# Designing a minibinder against a bacterial flavodoxin domain-containing protein

Target, a bacterial flavodoxin domain-containing protein: MKENKILVTYATMSGSSQEIAEFVLTELQQQSYAAEIQPCRMVKNLNAFSAVVLGTPLYMFHLHKDALRFLSRHQKALRAMPVALFAGGLYVSNTEEDRQEVQRQMTAELAKFPWLTPSSLLLVGGRFDPDLLRFPYNLIPALKQSEPSDLRDWNAIRDWAHSLPSLFATQTESPVAHARREA

Starting binder: MSILDILSGKGKNKEPKEFAFAISDLAYWYDNYIDNEDGDEKIDEEYEKAMEKFLKALEWFEKQ

In silico complex, binder last:
């Protein structure tokens, strides 16, 4: 495969973000793009990759710590390539009001990384399973008694994954050549 | 108001939002706390602060 390889990387608590990352990988590969998947904590360096897709849960205003560490650890390489993000939370509905609230939460969390301007950001619903609750969520009886749900919009995820290669190609242009074309 | 509404950030009242923040903060600092191989005292301090805030917020929630 060519040196234009996309890394799909993810952090996950219950496997929901991993499943999304695997789906994005499959969609990219089916469209004949070179892509590879690794969990965030296993990525040693970004030397083989020209773009990154990072997936993570968004837990009530916070990204998963493995995603945060990945961003901090690989900042230098990530500044030099396109980065697309997807995030899922405990609940994300499709109402415009709820999407705006999740967007505000994501914007606040990404403010910790002022050097990062994602090429694309997808906010999706998550999978809730009361049997998979971790500390401190498992201390809240109302959550343990809630019905399981799956709010992931696979059509939106598919459309998003298909949009990424053209976005990545635009962002790898020389800034001088791009600015000259836009003038 | 359901627990899921609170955790989604719905509503205008201060207390439901403080509870949602306290839960997510504790989840975040707990993950850092259990991975604190270097013994960074700031991580321990932030975890203890998040736990105190969570316990206060849980007390509020249990009265609803």

Every structure and outcome here is computed, and none has been measured.

## Trial 1

The binder variant with F21→E and Y47→E is predicted to bind worse than the starting design. Before the substitutions, F21 rests against target F61 and Y47 grazes target F135. The variant cannot be placed reliably, so its contacts are unknown, but carboxylates are plausibly poor partners for those aromatic rings.

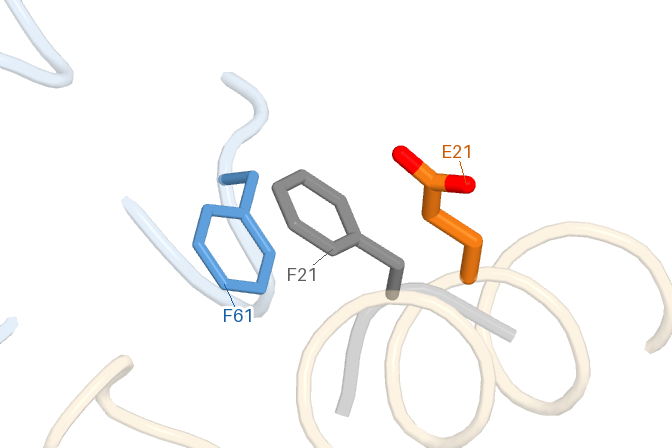
F21→E near target F61, with the old side chain gray, the new one orange and target residues blue. Only one of the repeated predictions is pictured each time, with dashes for its possible hydrogen bonds; the text follows the consensus of the predictions, so the two can differ.

## Trial 2

The combination of S8→E, A27→S and Y47→K is predicted to be strongly detrimental to binding. Originally, S8 skims target Y91, E101 and Q105, A27 sits against target P136 and Y137, and Y47 brushes target F135. Again no dependable complex emerges. Repulsion between the new E8 and target E101 is one possible cause.

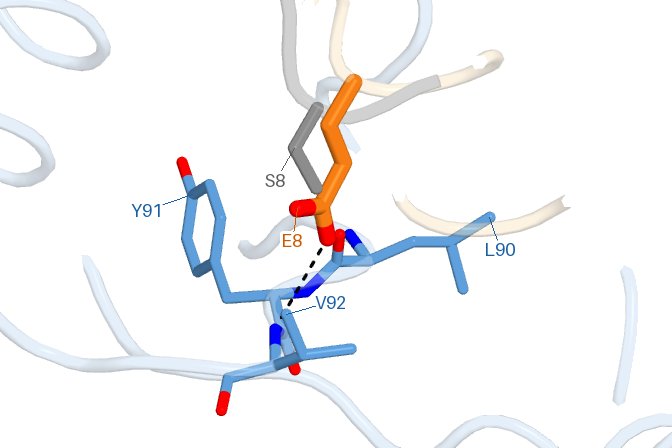
S8→E, shown with target L90, Y91 and V92.

## Trial 3

With L4→F, D25→N and A27→H, predicted affinity is higher than at the start. Where L4 met target Y91 and S146, F4 reaches V92, F128 and L143 as well as S146. H27 keeps the alanine's contacts with target P136 and Y137, adds M13 and hydrogen-bonds to Y137. N25 gives up the aspartate's hydrogen bond to target H62. The two rings probably fill the interface better, though their contributions cannot be separated. All three substitutions are carried forward.

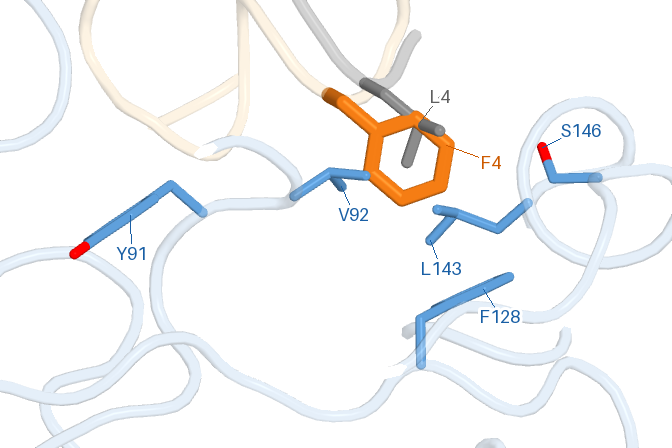
L4→F among target Y91, V92, F128, L143 and S146.

## Trial 4

The variant carrying I23→V and H27→R is expected to associate less readily than the best design so far. The shorter V23 keeps target Y137 and I140 but loses M60. R27 trades the hydrogen bond to target Y137 for one to the F135 backbone, and brings its positive charge close to target R134. Either that repulsion or the thinner hydrophobic packing could be responsible.

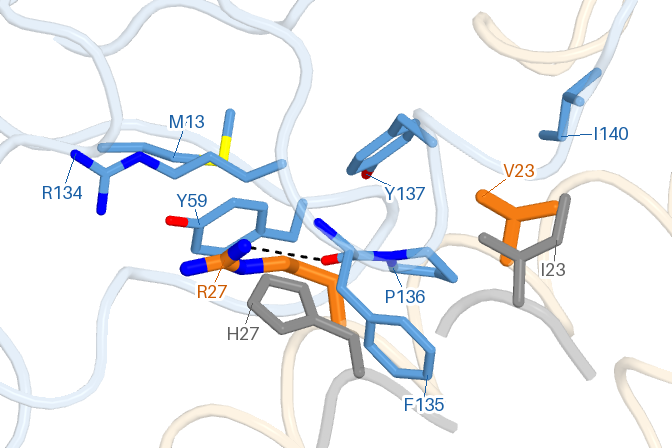
H27→R and I23→V with target M13, Y59, R134, F135, P136, Y137 and I140.

## Trial 5

Incorporating G11→A, F21→Y and N32→E is predicted to boost affinity. Binder positions 11 and 21 make no lasting contact with the target before or after. Position 32 goes from having no partner to forming a salt bridge with target K65. That charge pairing is the most visible explanation, although the other two could act indirectly. This variant becomes the best design so far.

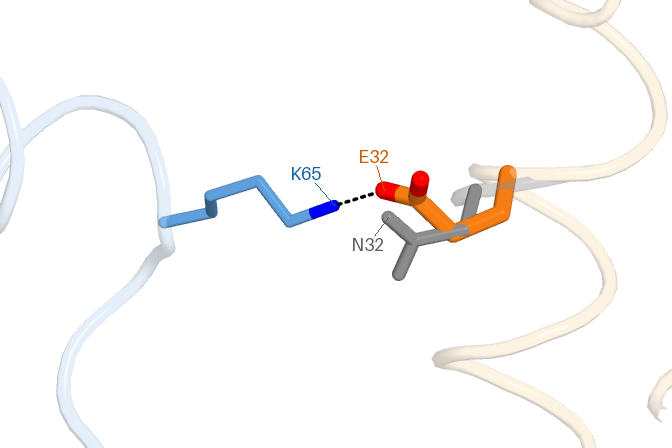
N32→E beside target K65.

## Trial 6

The modeled complex suggests that L7→R, K10→E and A20→N loosen binding greatly. R7 hydrogen-bonds to the backbone of target Y91 and still meets L143, but loses the leucine's contact with M60. E10 forfeits the lysine's salt bridge to target D98, while N20 lies more closely against target M60 than alanine did. The binder shifts, and its I3 leaves target I140 as its F4 leaves V92 and F128. A charge in this hydrophobic cluster may be what dislodges the first helix.

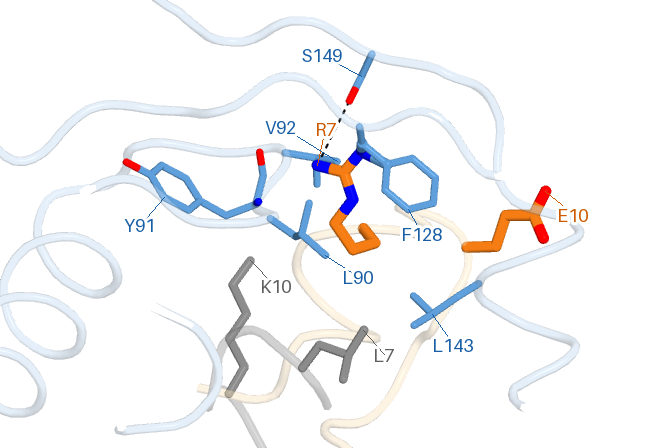
L7→R and K10→E with target L90, Y91, V92, F128, L143 and S149, the old binder laid onto the new pose.

## Trial 7

Y30→N, D31→Y and E32→H give a binder predicted to be weaker than the best design so far. N30 still touches target F135, but has no ring to offer it. Y31 leans on target K65, which the aspartate only grazed, and hydrogen-bonds to target D66. H32 loses the salt bridge to K65. Removing two acids beside this lysine probably costs more than the new contacts return.

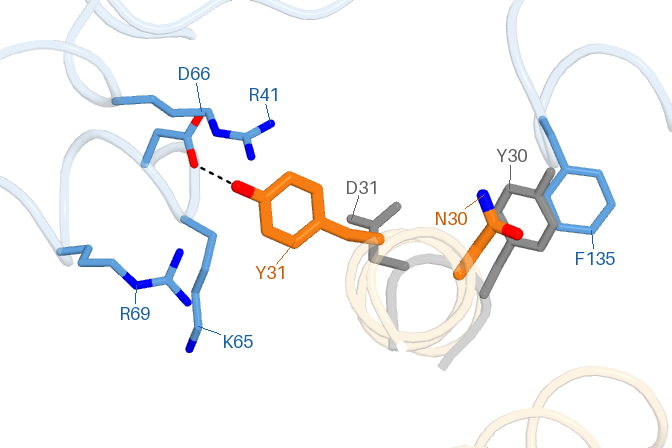
D31→Y and Y30→N with target R41, K65, D66, R69 and F135.

## Trial 8

Together, K10→N, Y30→F and E62→L are computed to be detrimental to binding. F30 keeps the contact with target F135, and L62 the one with target P141. The clearest change is at binder position 10, where the salt bridge to target D98 becomes a neutral hydrogen bond, suggesting that the charge itself is useful there.

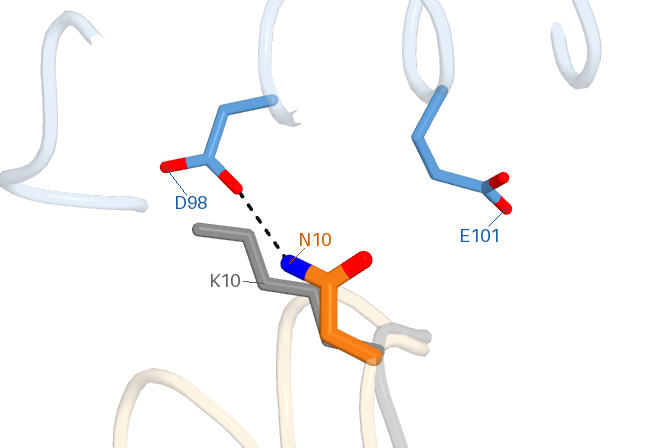
K10→N near target D98 and E101.

## Trial 9

Predicted affinity is much lower with I23→V, F54→H and E62→P. V23 retains target M60, Y137 and I140. However, F54 lay against target L139 and I140, whereas H54 only skims P136 and L139, and P62 loses target P141. The more polar histidine seems a poor cover for this hydrophobic stretch, and proline may disturb the end of the binder's third helix.

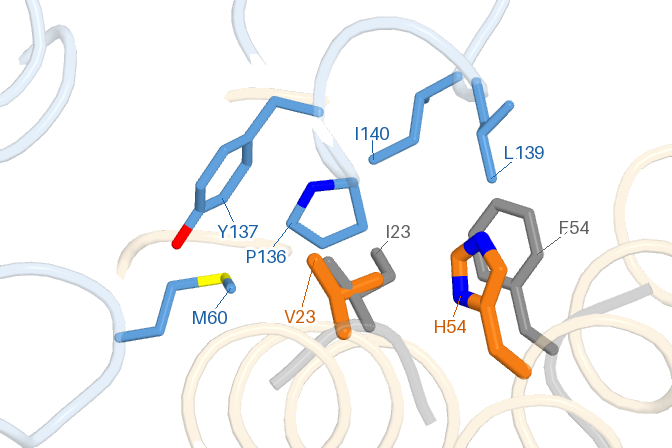
I23→V and F54→H with target M60, P136, Y137, L139 and I140.

## Trial 10

With I3→L and L58→F, the binder is expected to associate less readily than the best design so far. L3 keeps target A142 and L143 but lets go of I140. F58, like the leucine, only brushes target L139, I140 and P141. Binder F54 also loses target I140, and binder F61 loses target A142. Both substitutions preserve hydrophobicity, so shape probably matters here.

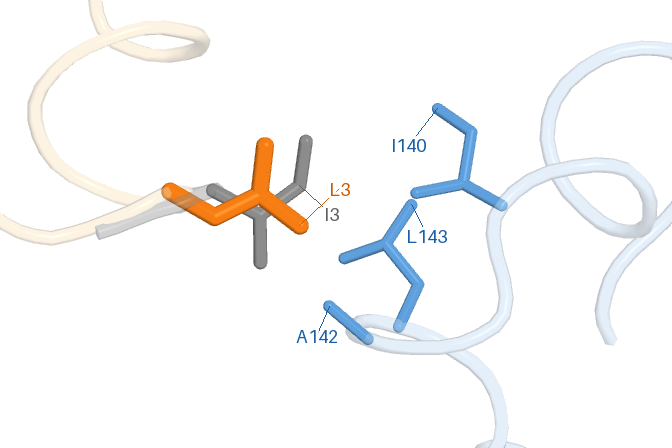
I3→L beside target I140, A142 and L143.

## Trial 11

Introducing I3→Y and Y47→H is predicted to reduce affinity sharply. Of the isoleucine's partners, target I140, A142 and L143, Y3 retains only the last. H47 loses the contact with target F135. Both leucine and tyrosine at binder position 3 have now missed I140, hinting that the β-branched isoleucine fits particularly well, though neither is tested alone.

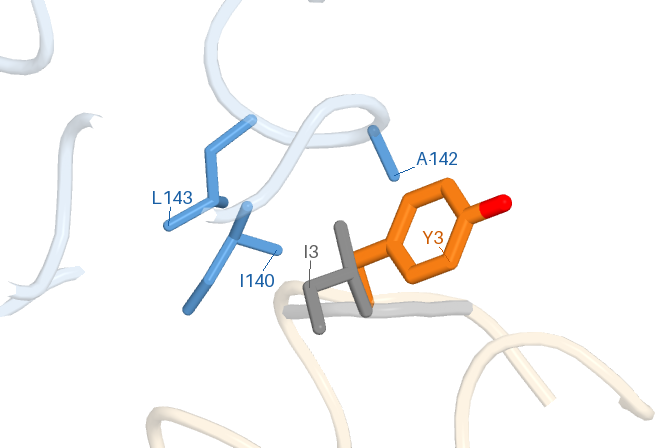
I3→Y beside target I140, A142 and L143.

## Trial 12

The model suggests that L7→F, Y47→H and L58→V loosen binding considerably. F7 meets target M60 and L143 just as leucine did, V58 remains at the fringe of the interface, and H47 again lacks target F135. Binder I3 slips off target I140, perhaps crowded by the new ring. These modest contact changes do not fully explain so large a drop.

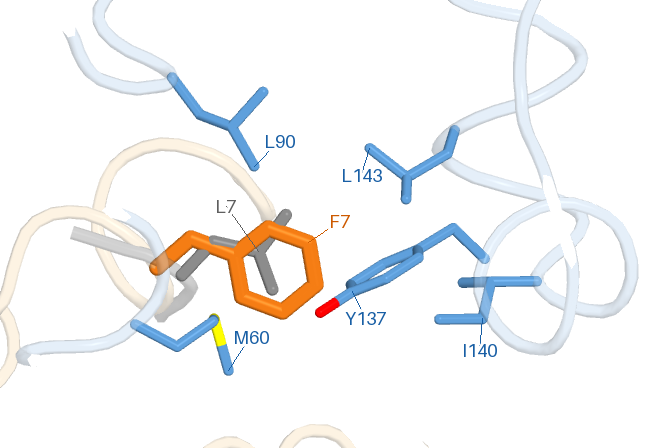
L7→F among target M60, L90, Y137, I140 and L143.

## Trial 13

The I23→F and L26→V variant is predicted to be a far worse binder than the best design so far. F23 adds target P136 to the isoleucine's M60, Y137 and I140. V26 keeps P136 but no longer reaches target F135, which binder Y47 also loses. Uncovering F135 may be costly, and the ring at position 23 may be too bulky despite its extra contact.

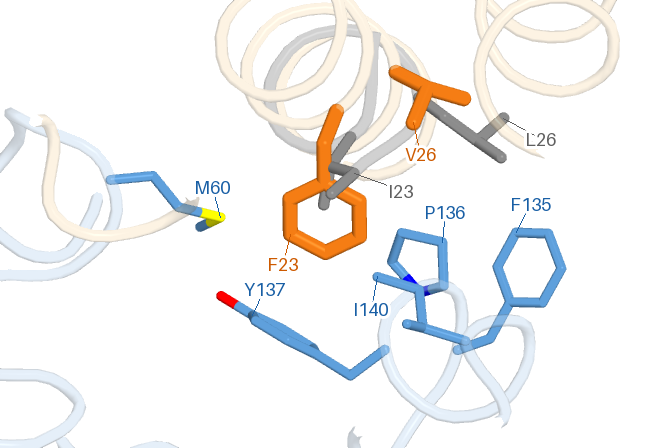
I23→F and L26→V with target M60, F135, P136, Y137 and I140.

## Trial 14

For binding, L7→F with Y30→V is predicted to be detrimental. This time F7 reaches target L90 and Y137 in addition to M60 and L143, and V30 touches target P136 as well as F135. Meanwhile, binder L26 loses target F135, binder H27 loses P136 and binder F61 loses A142. The new contacts seem to come at the expense of fit elsewhere.

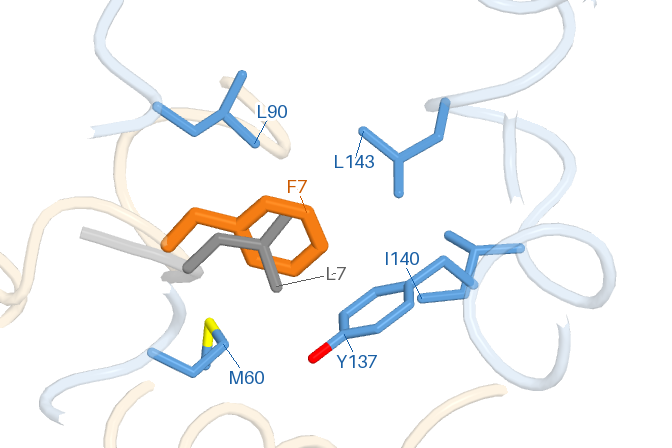
L7→F with target M60, L90, Y137, I140 and L143.

## Trial 15

With N25→D and Y47→P, computed affinity is higher than that of the best design so far. The restored D25 makes no lasting target contact, and P47 gives up target F135. Elsewhere, binder Y21 and S24 settle against target F61 and binder K10 against target E101, while binder H27 loses target P136. The substituted residues' contacts do not explain the gain, which may reflect a small adjustment of the helices. It does suggest that losing Y47's contact was not in itself the trouble in earlier trials. Both substitutions are kept.

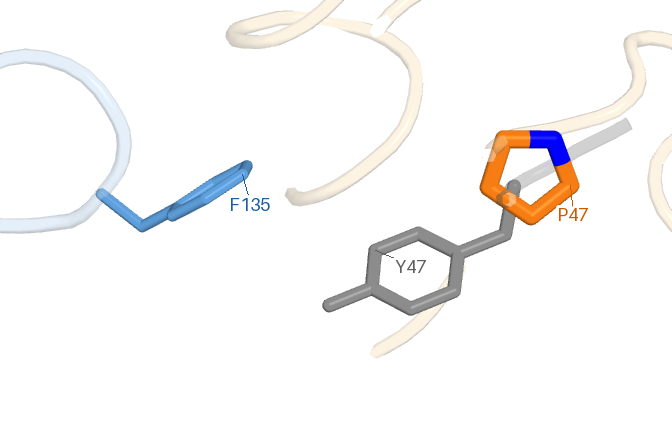
Y47→P near target F135.

## Trial 16

The variant with K10→G, S24→G and Y30→R is expected to associate far less readily than the best design so far. Beforehand, K10 pairs with target D98 and lies along E97 and E101, S24 hydrogen-bonds to the target M60 backbone, and Y30 covers target F135. No trustworthy arrangement is found afterward. The glycines remove those side chains and may weaken the fold, while R30 could be repelled by target R134.

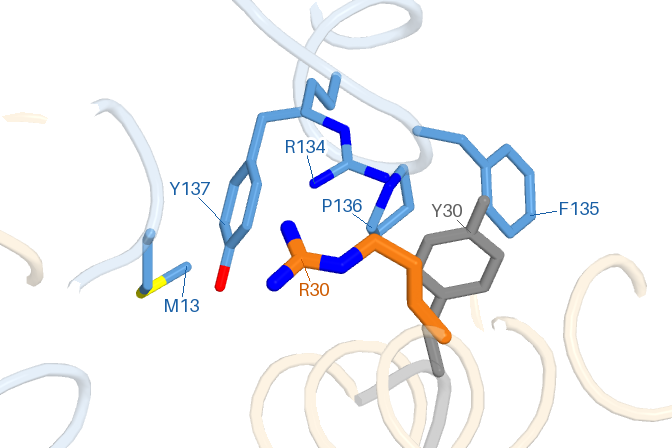
Y30→R with target M13, R134, F135, P136 and Y137.

## Trial 17

Incorporating I23→V and F61→Y is predicted to reduce affinity. V23 keeps target M60, Y137 and I140, and binder Y61 sits more firmly against target A142 than phenylalanine did. However, binder L7, W29 and D31 lose target Y137, F135 and K65, respectively. Every variant containing V23 has fared worse, so the isoleucine's extra methyl may matter, although other substitutions always accompany it.

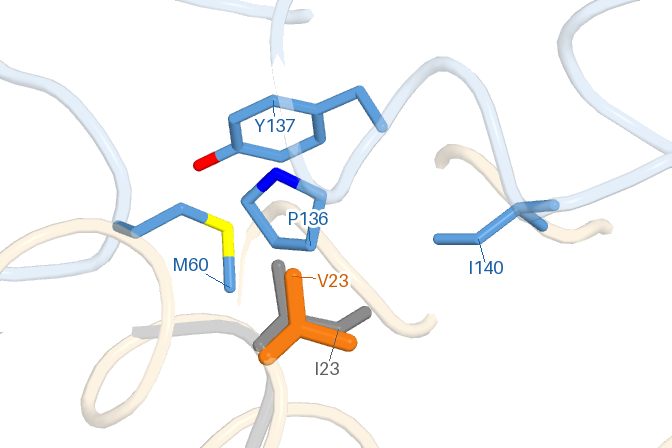
I23→V with target M60, P136, Y137 and I140.

## The final design

The best design overall comes from trial 15 and is predicted to bind far better than the start, with a confidently modeled interface. It carries L4→F, G11→A, F21→Y, A27→H, N32→E and Y47→P, with position 25 back to aspartate.

Final binder: MSIFDILSGKAKNKEPKEFAYAISDLHYWYDEYIDNEDGDEKIDEEPEKAMEKFLKALEWFEKQ

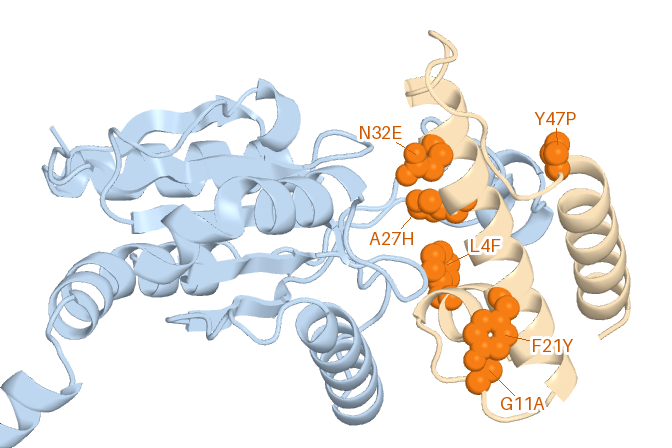
The final complex, with the target pale blue, the binder pale orange and side chains that differ from the start as orange spheres.

## What this target wants from a binder

The predictions favor closely fitted hydrophobic side chains over target M60 and the stretch from F135 to L143, though all preferences are inferred from combined substitutions. On the binder's first helix, that means isoleucine at 3, leucine at 7 and a phenylalanine at 4 that reaches target V92 and F128. On the second, they favor isoleucine at 23, with leucine at 26 and tyrosine at 30 covering target F135. On the third, phenylalanine at 54 covers target P136, L139 and I140.

Polar groups help anchor this core. Binder S24 hydrogen-bonds to the target M60 backbone, H27 to target Y137, and Y28 to the backbone of target Y59 and H62. Around the edge, the predictions favor complementary charges: lysine at binder position 10 for target D98, and acids at 31, 32 and 35 for target R41, K65, R69 and R134. Position 47 need not touch the target.

They argue against putting charges into the hydrophobic patch, placing arginine near target R134, stripping away salt bridges, and reshaping side chains that already fit. An added contact is little help if neighboring residues lose theirs.